Side-chain replacements in a minibinder against a Demequina DUF2218 protein

The site on this DUF2218 domain-containing protein from an unclassified Demequina posed a problem of mixed chemistry. Its largely helical surface placed nonpolar and aromatic groups beside arginines, histidines and glutamines, so a binder had to bury greasy surface without stranding polar groups. All structures and binding outcomes described here came from computational prediction, and none was measured.

Target sequence: MTTENPAPALSITGRARTERAARFAKQLASHLGNTLPIVSDGPVHRVEYKGVVGTVTETDTSLELSIIAPAAPLLFGAMRTLERHLVRFGEREGVTVEWDDPATDAAYRSAIAAQAQQQAQEQAPGQAQEHDQH

Starting 72-residue binder: QSLMEIFQRLYAMYQNQGMSRRRFKRELRRLVRAGQITKQEAEDLAAMMFLMLLDEDEEEEDDEDDDEDEDQ

Folding the sequences together gives this model.
């Protein structure tokens, strides 16, 4: 019997602000459901992969995002999957994803950056990141 | 080095050199045999790469406007 102590799970919450949450949730579930097991219960959509649990919840004004993962690579991969799809689906409306932990967000962005010496100069960050740490 | 630094290096090779998912997994196995990462860490990195690559091929064809005029 293998003893696997429950390691502290990593987690993050976030949201994509939109008045079309139900439409984007349907698009997301359709796209991801071709490759990942997704279970939907009304406005709540849950996807699981390799111990990562992602939950997307529809509200009138947003999609609320929650991810629990057993390790940082899985957390960051799930963040990328949700963010990339939602930004793409909502591009005409300027949808963005806000993650609720700036330190985790910064680590995630660093981990997924393509570190090409020349490519980093093509794109200025679109927004200044402020860390109000007290 | 750290696990995320290894991922960043392999991901850059994927983007700059056209590395396939199969070759990415082969590199992970090499790192495990060399003792640089554990088998669990290699599985975590492979899962991260899988998640990063979901729908990558659809970017070229994700130009549909099938949502227009639904409120009319």
């Amino acid at each position: 019997m293998t003893t696997e102590n429950p390691a502290p799970a990593l987690s993050i919450t976030g949201r994509a602000r939109t008045e079309r949450a139900a439409r984007f949730a349907k698009q997301l579930a359709s796209h991801l459901g071709n490759t990942l097991p997704i279970v939907s219960d009304g406005p709540v959509h849950r996807v699981e992969y390799k111990g990562v649990v992602g939950t997307v919840t529809e509200t009138d004004t947003s999609l609320e995002l929650s991810i629990i993962a057993p390790a940082a690579p899985l957390l960051f991969g799930a963040m990328r999957t949700l963010e990339r799809h939602l930004v793409r689906f909502g591009e005409r409306e300027g949808v963005t994803v806000e993650w609720d932990d700036p330190a985790t967000d910064a680590a995630y962005r660093s981990a997924i950056a393509a570190q090409a010496q020349q490519q980093a100069q093509e794109q200025a960050p679109g927004q200044a990141q402020e860390h109000d740490q007290h | 080095q750290s696990l995320m630094e290894i991922f960043q290096r392999l991901y850059a090779m994927y983007q700059n050199q056209g590395m396939s998912r199969r070759r990415f997994k082969r590199e992970l196995r090499r790192l495990v045999r060399a003792g640089q990462i554990t088998k669990q860490e290699a599985e975590d990195l492979a899962a991260m790469m899988f998640l990063m690559l979901l729908d990558e091929d659809e970017e070229e064809e994700d130009d549909e406007d099938d949502d227009e005029d639904e409120d009319q």

The binder initially engaged the target through its first and third helices and the loop after the third. Each mutant was compared with the parent sequence, meaning the best design up to that point.

1. Together, A47R, D55Y and E58L gave a large predicted loss of affinity, and the parent was kept. Binder A47 had rested against target Y49 and K50, D55 had paired with target R88, and E58 had hydrogen-bonded to target H31. Removing two acids and adding an arginine may have suited this basic surface poorly, but no reliable complex emerged to show it.

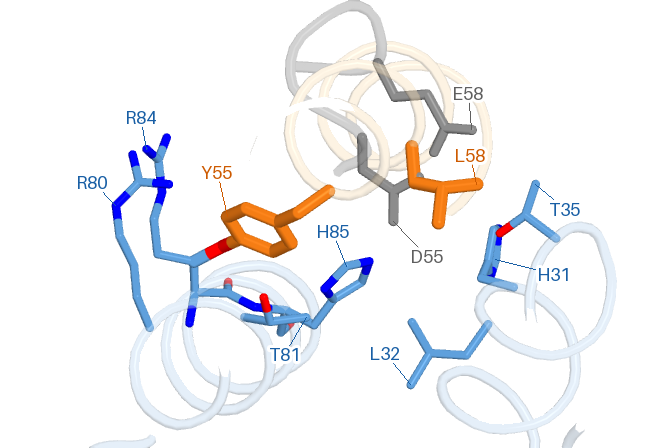
D55Y and E58L are shown near target H31, R84 and H85, with old side chains gray, new ones orange and target residues blue. Each close-up shows one of several predicted models, with close polar atoms joined by dashes; the text counts only contacts that most of the models share.

2. F7V with F50W was expected to reduce affinity sharply and was discarded. Binder F7, in helix 1, had only grazed target A111, whereas F50, in helix 3, lay against target L36 and Y49. The larger indole might have crowded that spot, or valine might have weakened the binder's own packing; the mutant could not be placed with confidence.

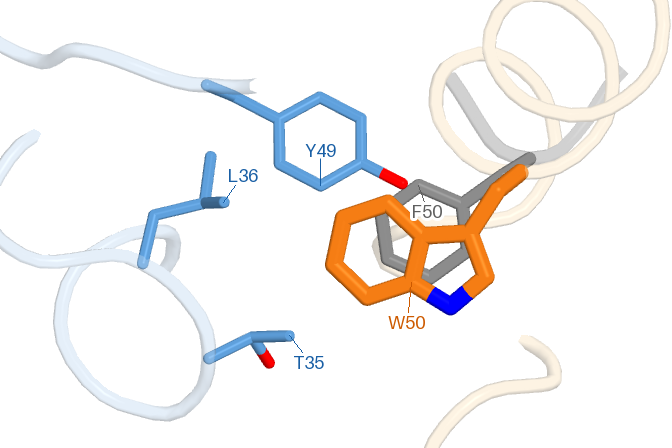
F50W is shown beside target T35, L36 and Y49.

3. The pair G18A and L54I was expected to enhance affinity and became the parent. Binder loop position 18 made no lasting target contact in either form. In helix 3, L54 had touched target T35, while I54 also reached L36 as the binder shifted. The differently branched side chain plausibly fitted this patch better, although its effect was not separated from that of G18A.

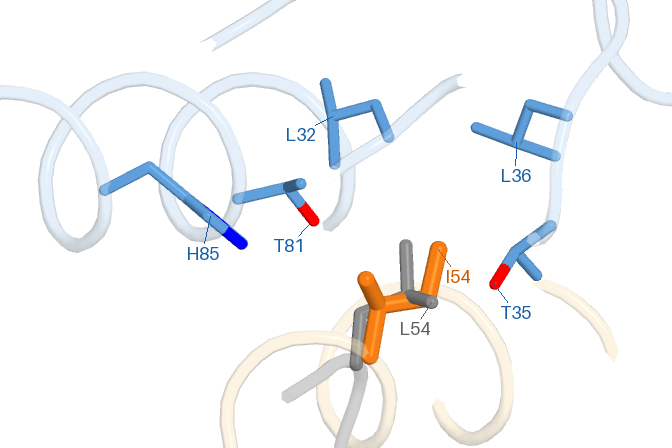
L54I appears with target L32, T35 and L36.

4. A large predicted loss followed M48I and E58K, and neither was retained. Binder M48 had covered target P73 and F76, while E58 no longer had a stable partner in this parent. No dependable arrangement was obtained. Isoleucine's branching close to the backbone may have fitted less well than flexible methionine, but the charge reversal could also have contributed.

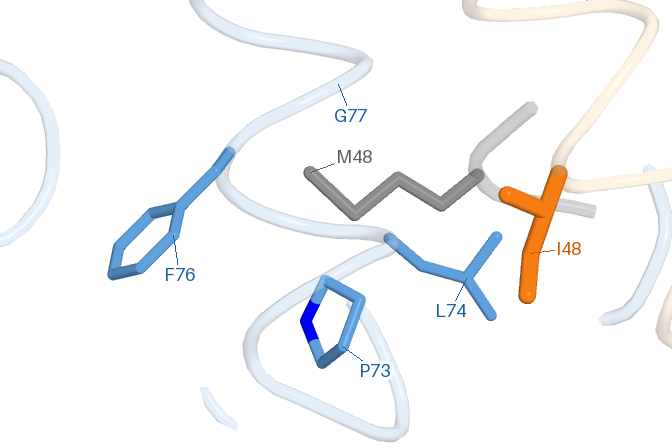
M48I is drawn beside target P73, L74, F76 and G77.

5. Q8W and N16K, both in helix 1, were expected to reduce affinity and were set aside. Binder Q8 had hydrogen-bonded to the backbone of target S110; tryptophan instead lay against A111 and Q115. Binder position 16, previously unengaged, gained a salt bridge to target E122. The binder moved and its D44 left target P73, so the new contacts apparently did not repay what was given up.

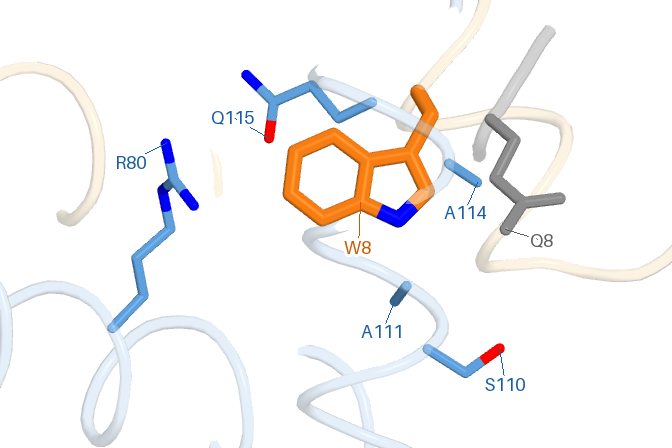
Q8W is shown near target S110, A111 and Q115.

6. D55A with D69N produced a large predicted gain and was carried forward. Binder D55 had lain against target R84 and H85 and formed salt bridges with R84 and R88; alanine instead nestled against R80, T81 and R84. The binder shifted, and helix 1 gained contacts with target Q115, Q118 and Q123. A small side chain probably allowed a closer fit worth more than the ion pairs, though D69N, in a loop without steady target contact, was not tested separately.

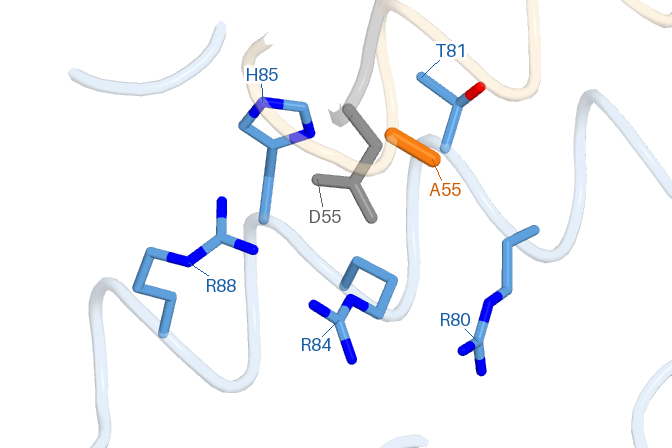
D55A appears among target R80, T81, R84, H85 and R88.

7. Q15K and M48Y left predicted affinity essentially unchanged, so the parent stood. Binder Y48 spread over target P73, F76 and G77, where methionine had reached only P73. Binder K15 still touched target Q119 but lost the glutamine's hydrogen bond to Q115, and binder E56 lost its salt bridges to target R80 and R84. Broader packing and poorer polar pairing may have cancelled.

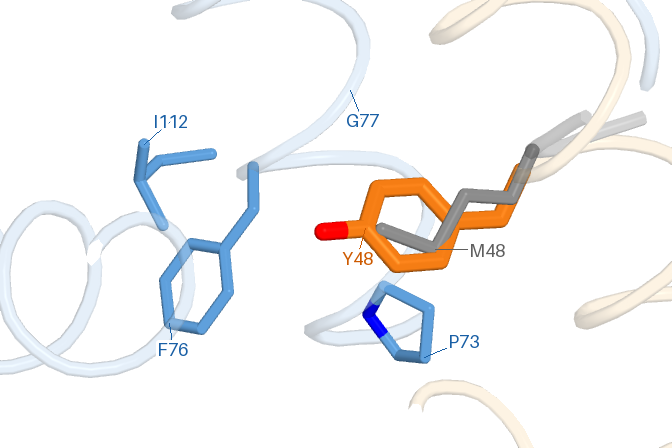
M48Y is drawn with target P73, F76 and G77.

8. No appreciable change in affinity was predicted for M48Q with E61T, and they were not adopted. Glutamine at binder position 48 lay on target P73 as methionine had, and loop position 61 remained without a steady partner. This contact apparently tolerated a neutral polar side chain of similar length.

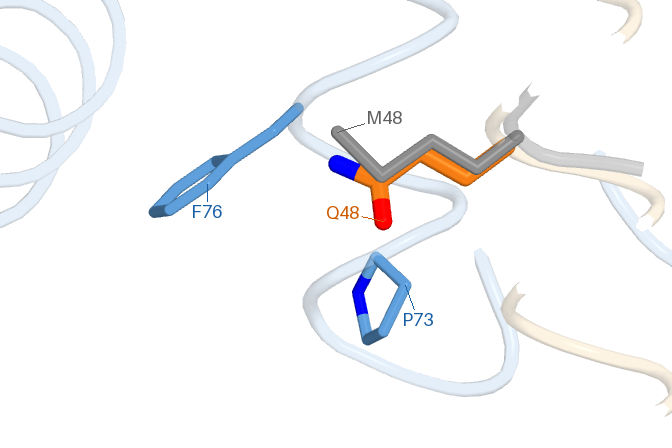
M48Q is shown beside target P73 and F76.

9. The replacements M52I and E56R, in helix 3, brought a predicted loss and were dropped. Binder position 52 still touched target R80, but R56 found no lasting partner where glutamate had bridged target R80 and R84. The binder shifted, and its Q8 and Y11 left target Q115. Repulsion between arginines was a likely, though unisolated, cause.

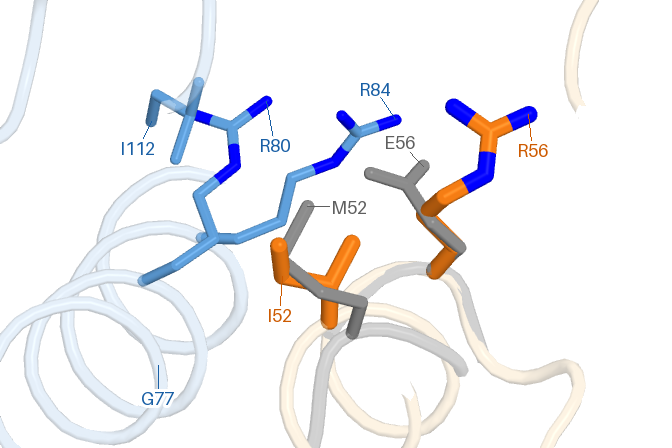
M52I and E56R appear near target R80, R84 and I112.

10. Combining F7D, D44E and L51F was expected to reduce affinity greatly, and the mutant was rejected. Binder F7 and D44 had been marginal to the interface, but L51 had lain against target Y49 and G77, with a backbone hydrogen bond to T81. No trustworthy complex was modelled. Phenylalanine may have been too bulky there, or aspartate may have destabilized helix 1.

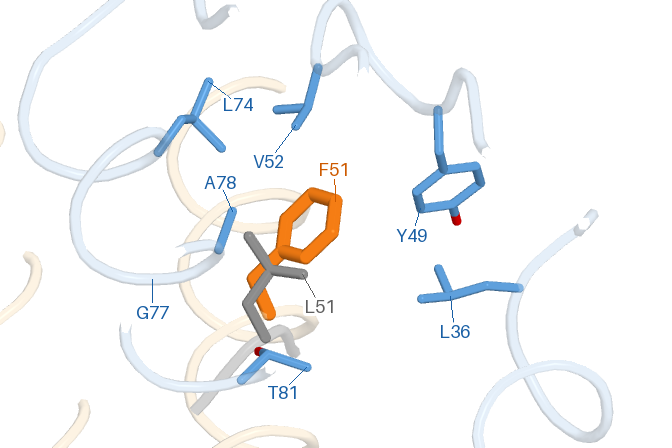
L51F is drawn among target Y49, L74, G77 and T81.

11. For R9K, M48I and M52I the predicted loss was large, and the parent remained. Binder position 9 stayed peripheral, and I48 touched target L74 as well as P73, but I52 lost methionine's contact with target R80. Binder L45 also left target P73. Two β-branched residues on successive turns may have seated helix 3 poorly, although the contacts did not fully explain a loss this large.

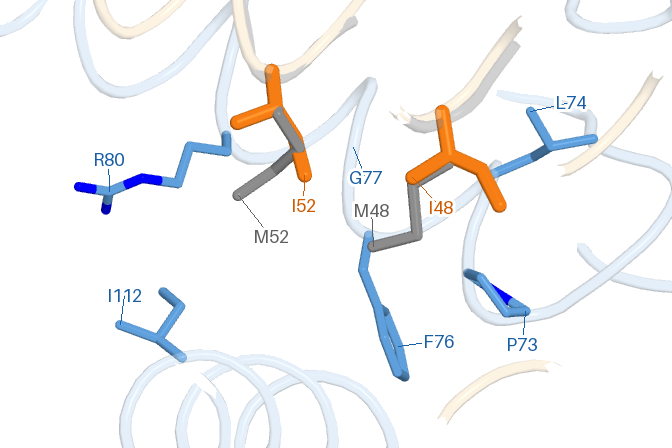
M48I and M52I are shown with target P73, L74, R80 and I112.

12. Q8L with Y11T was expected to reduce affinity steeply and went no further. Binder Q8 had hydrogen-bonded to the backbone of target A111 and touched A114 and Q115, while binder Y11 also leaned on Q115. Leucine could not supply that bond and threonine offered less surface, which may explain why no convincing complex formed in the prediction.

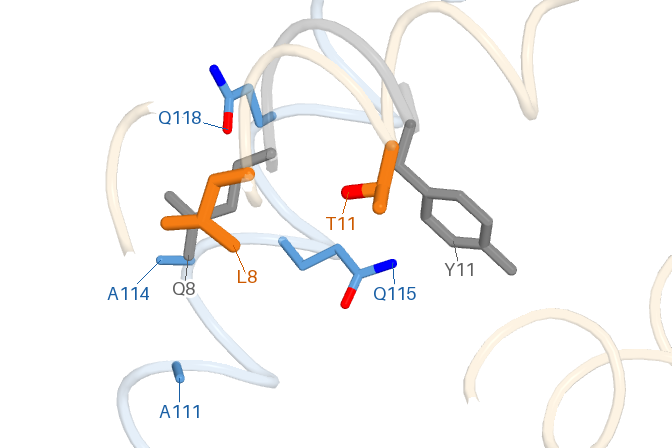
Q8L and Y11T appear beside target A111, A114 and Q115.

13. A large loss was predicted for N16L with L51V, and both were discarded. Binder N16 had hydrogen-bonded to the backbone of target Q119 and touched Q123. Leucine lacked its amide, while valine at binder position 51 may have fallen short of target Y49 and G77. The mutant's placement was too uncertain to distinguish these explanations.

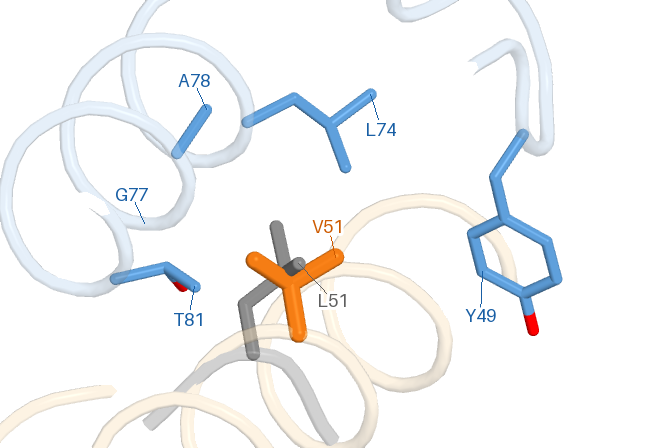
L51V is drawn near target Y49, G77 and T81.

14. M48K and D57G were expected to reduce affinity severely and were not kept. Binder K48 preserved the contact with target P73, albeit with a charge beside nonpolar surface. Binder D57, just beyond helix 3, had hydrogen-bonded to target H31 and H85 and paired with R88; glycine kept none of these. Losing that network was a plausible cause, though lysine may have shared the blame.

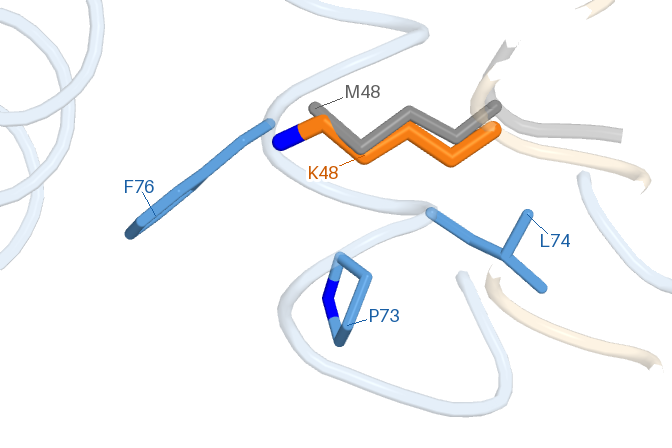
M48K is shown beside target P73, L74 and F76.

15. With A47L and A55Q, predicted affinity fell markedly, leaving the parent in place. Binder L47 added target L74 to its contacts with Y49 and K50. Binder Q55 hydrogen-bonded to the backbone of target R80 and touched R84 and H85, but lost alanine's contact with T81. The binder shifted, and helix 1 lost packing against target Q115 and Q119, suggesting that added bulk on helix 3 disturbed the fit elsewhere.

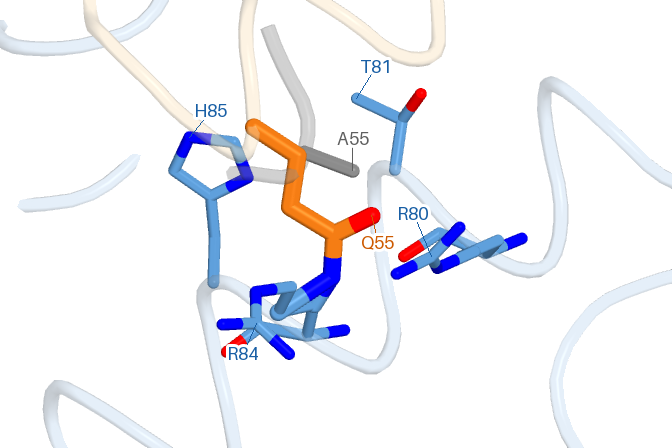
A55Q appears among target R80, T81, R84 and H85.

16. M48Y, F50R and D66E together were expected to enhance affinity and were adopted. Binder Y48 again extended from target P73 to F76 and G77. Binder R50 gave up phenylalanine's contact with target L36, but stayed against Y49 and hydrogen-bonded to the backbone of T35, plausibly using both its aliphatic stem and its polar tip. Binder loop position 66 had no steady target contact. Since M48Y had brought no net gain alongside Q15K, credit could not be assigned to one replacement.

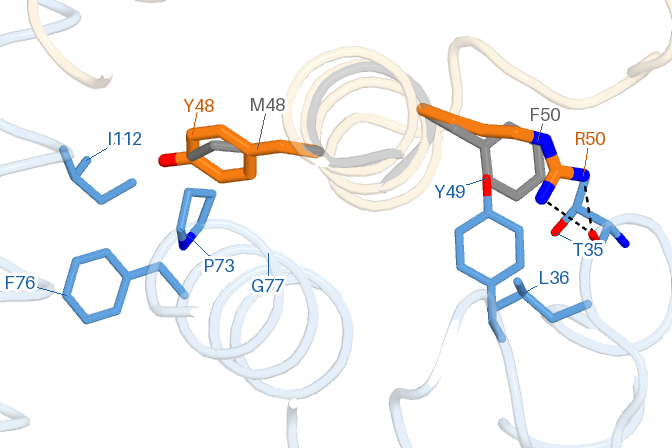
M48Y and F50R are drawn with target T35, Y49, P73, F76 and G77.

This last mutant was the best design overall, with a confidently modelled interface and a large predicted gain over the start. It carried G18A, M48Y, F50R, L54I, D55A, D66E and D69N.

Final sequence: QSLMEIFQRLYAMYQNQAMSRRRFKRELRRLVRAGQITKQEAEDLAAYMRLMLIAEDEEEEDDEDEDENEDQ

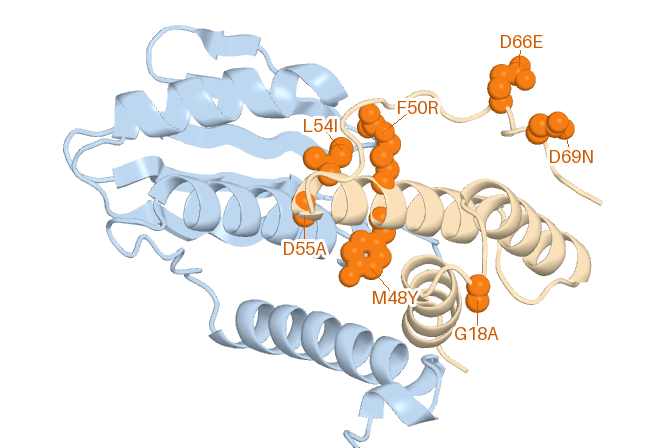
The final complex is shown with the target pale blue, the binder pale orange and side chains differing from the start as orange spheres.

The predictions favored a binder whose third helix fitted the target closely: alanine at 47 and 55, leucine at 51 against target Y49 and G77, methionine at 52 against R80, and isoleucine at 54 against T35 and L36. Binder position 48 accepted tyrosine, methionine or glutamine over target P73, and arginine at 50 combined packing with a hydrogen bond. Acids were favored at binder positions 56 and 57, facing target R80, R84, R88, H31 and H85. On helix 1, the preferred designs kept Q8, Y11 and N16 against the target's glutamine-rich stretch.

The predictions argued against enlarging binder positions 47 and 55, resizing L51, placing isoleucine at 48 or 52, removing the acids at 56 and 57, and making Q8 or N16 hydrophobic. Because every mutant combined replacements, each of these preferences remained an inference.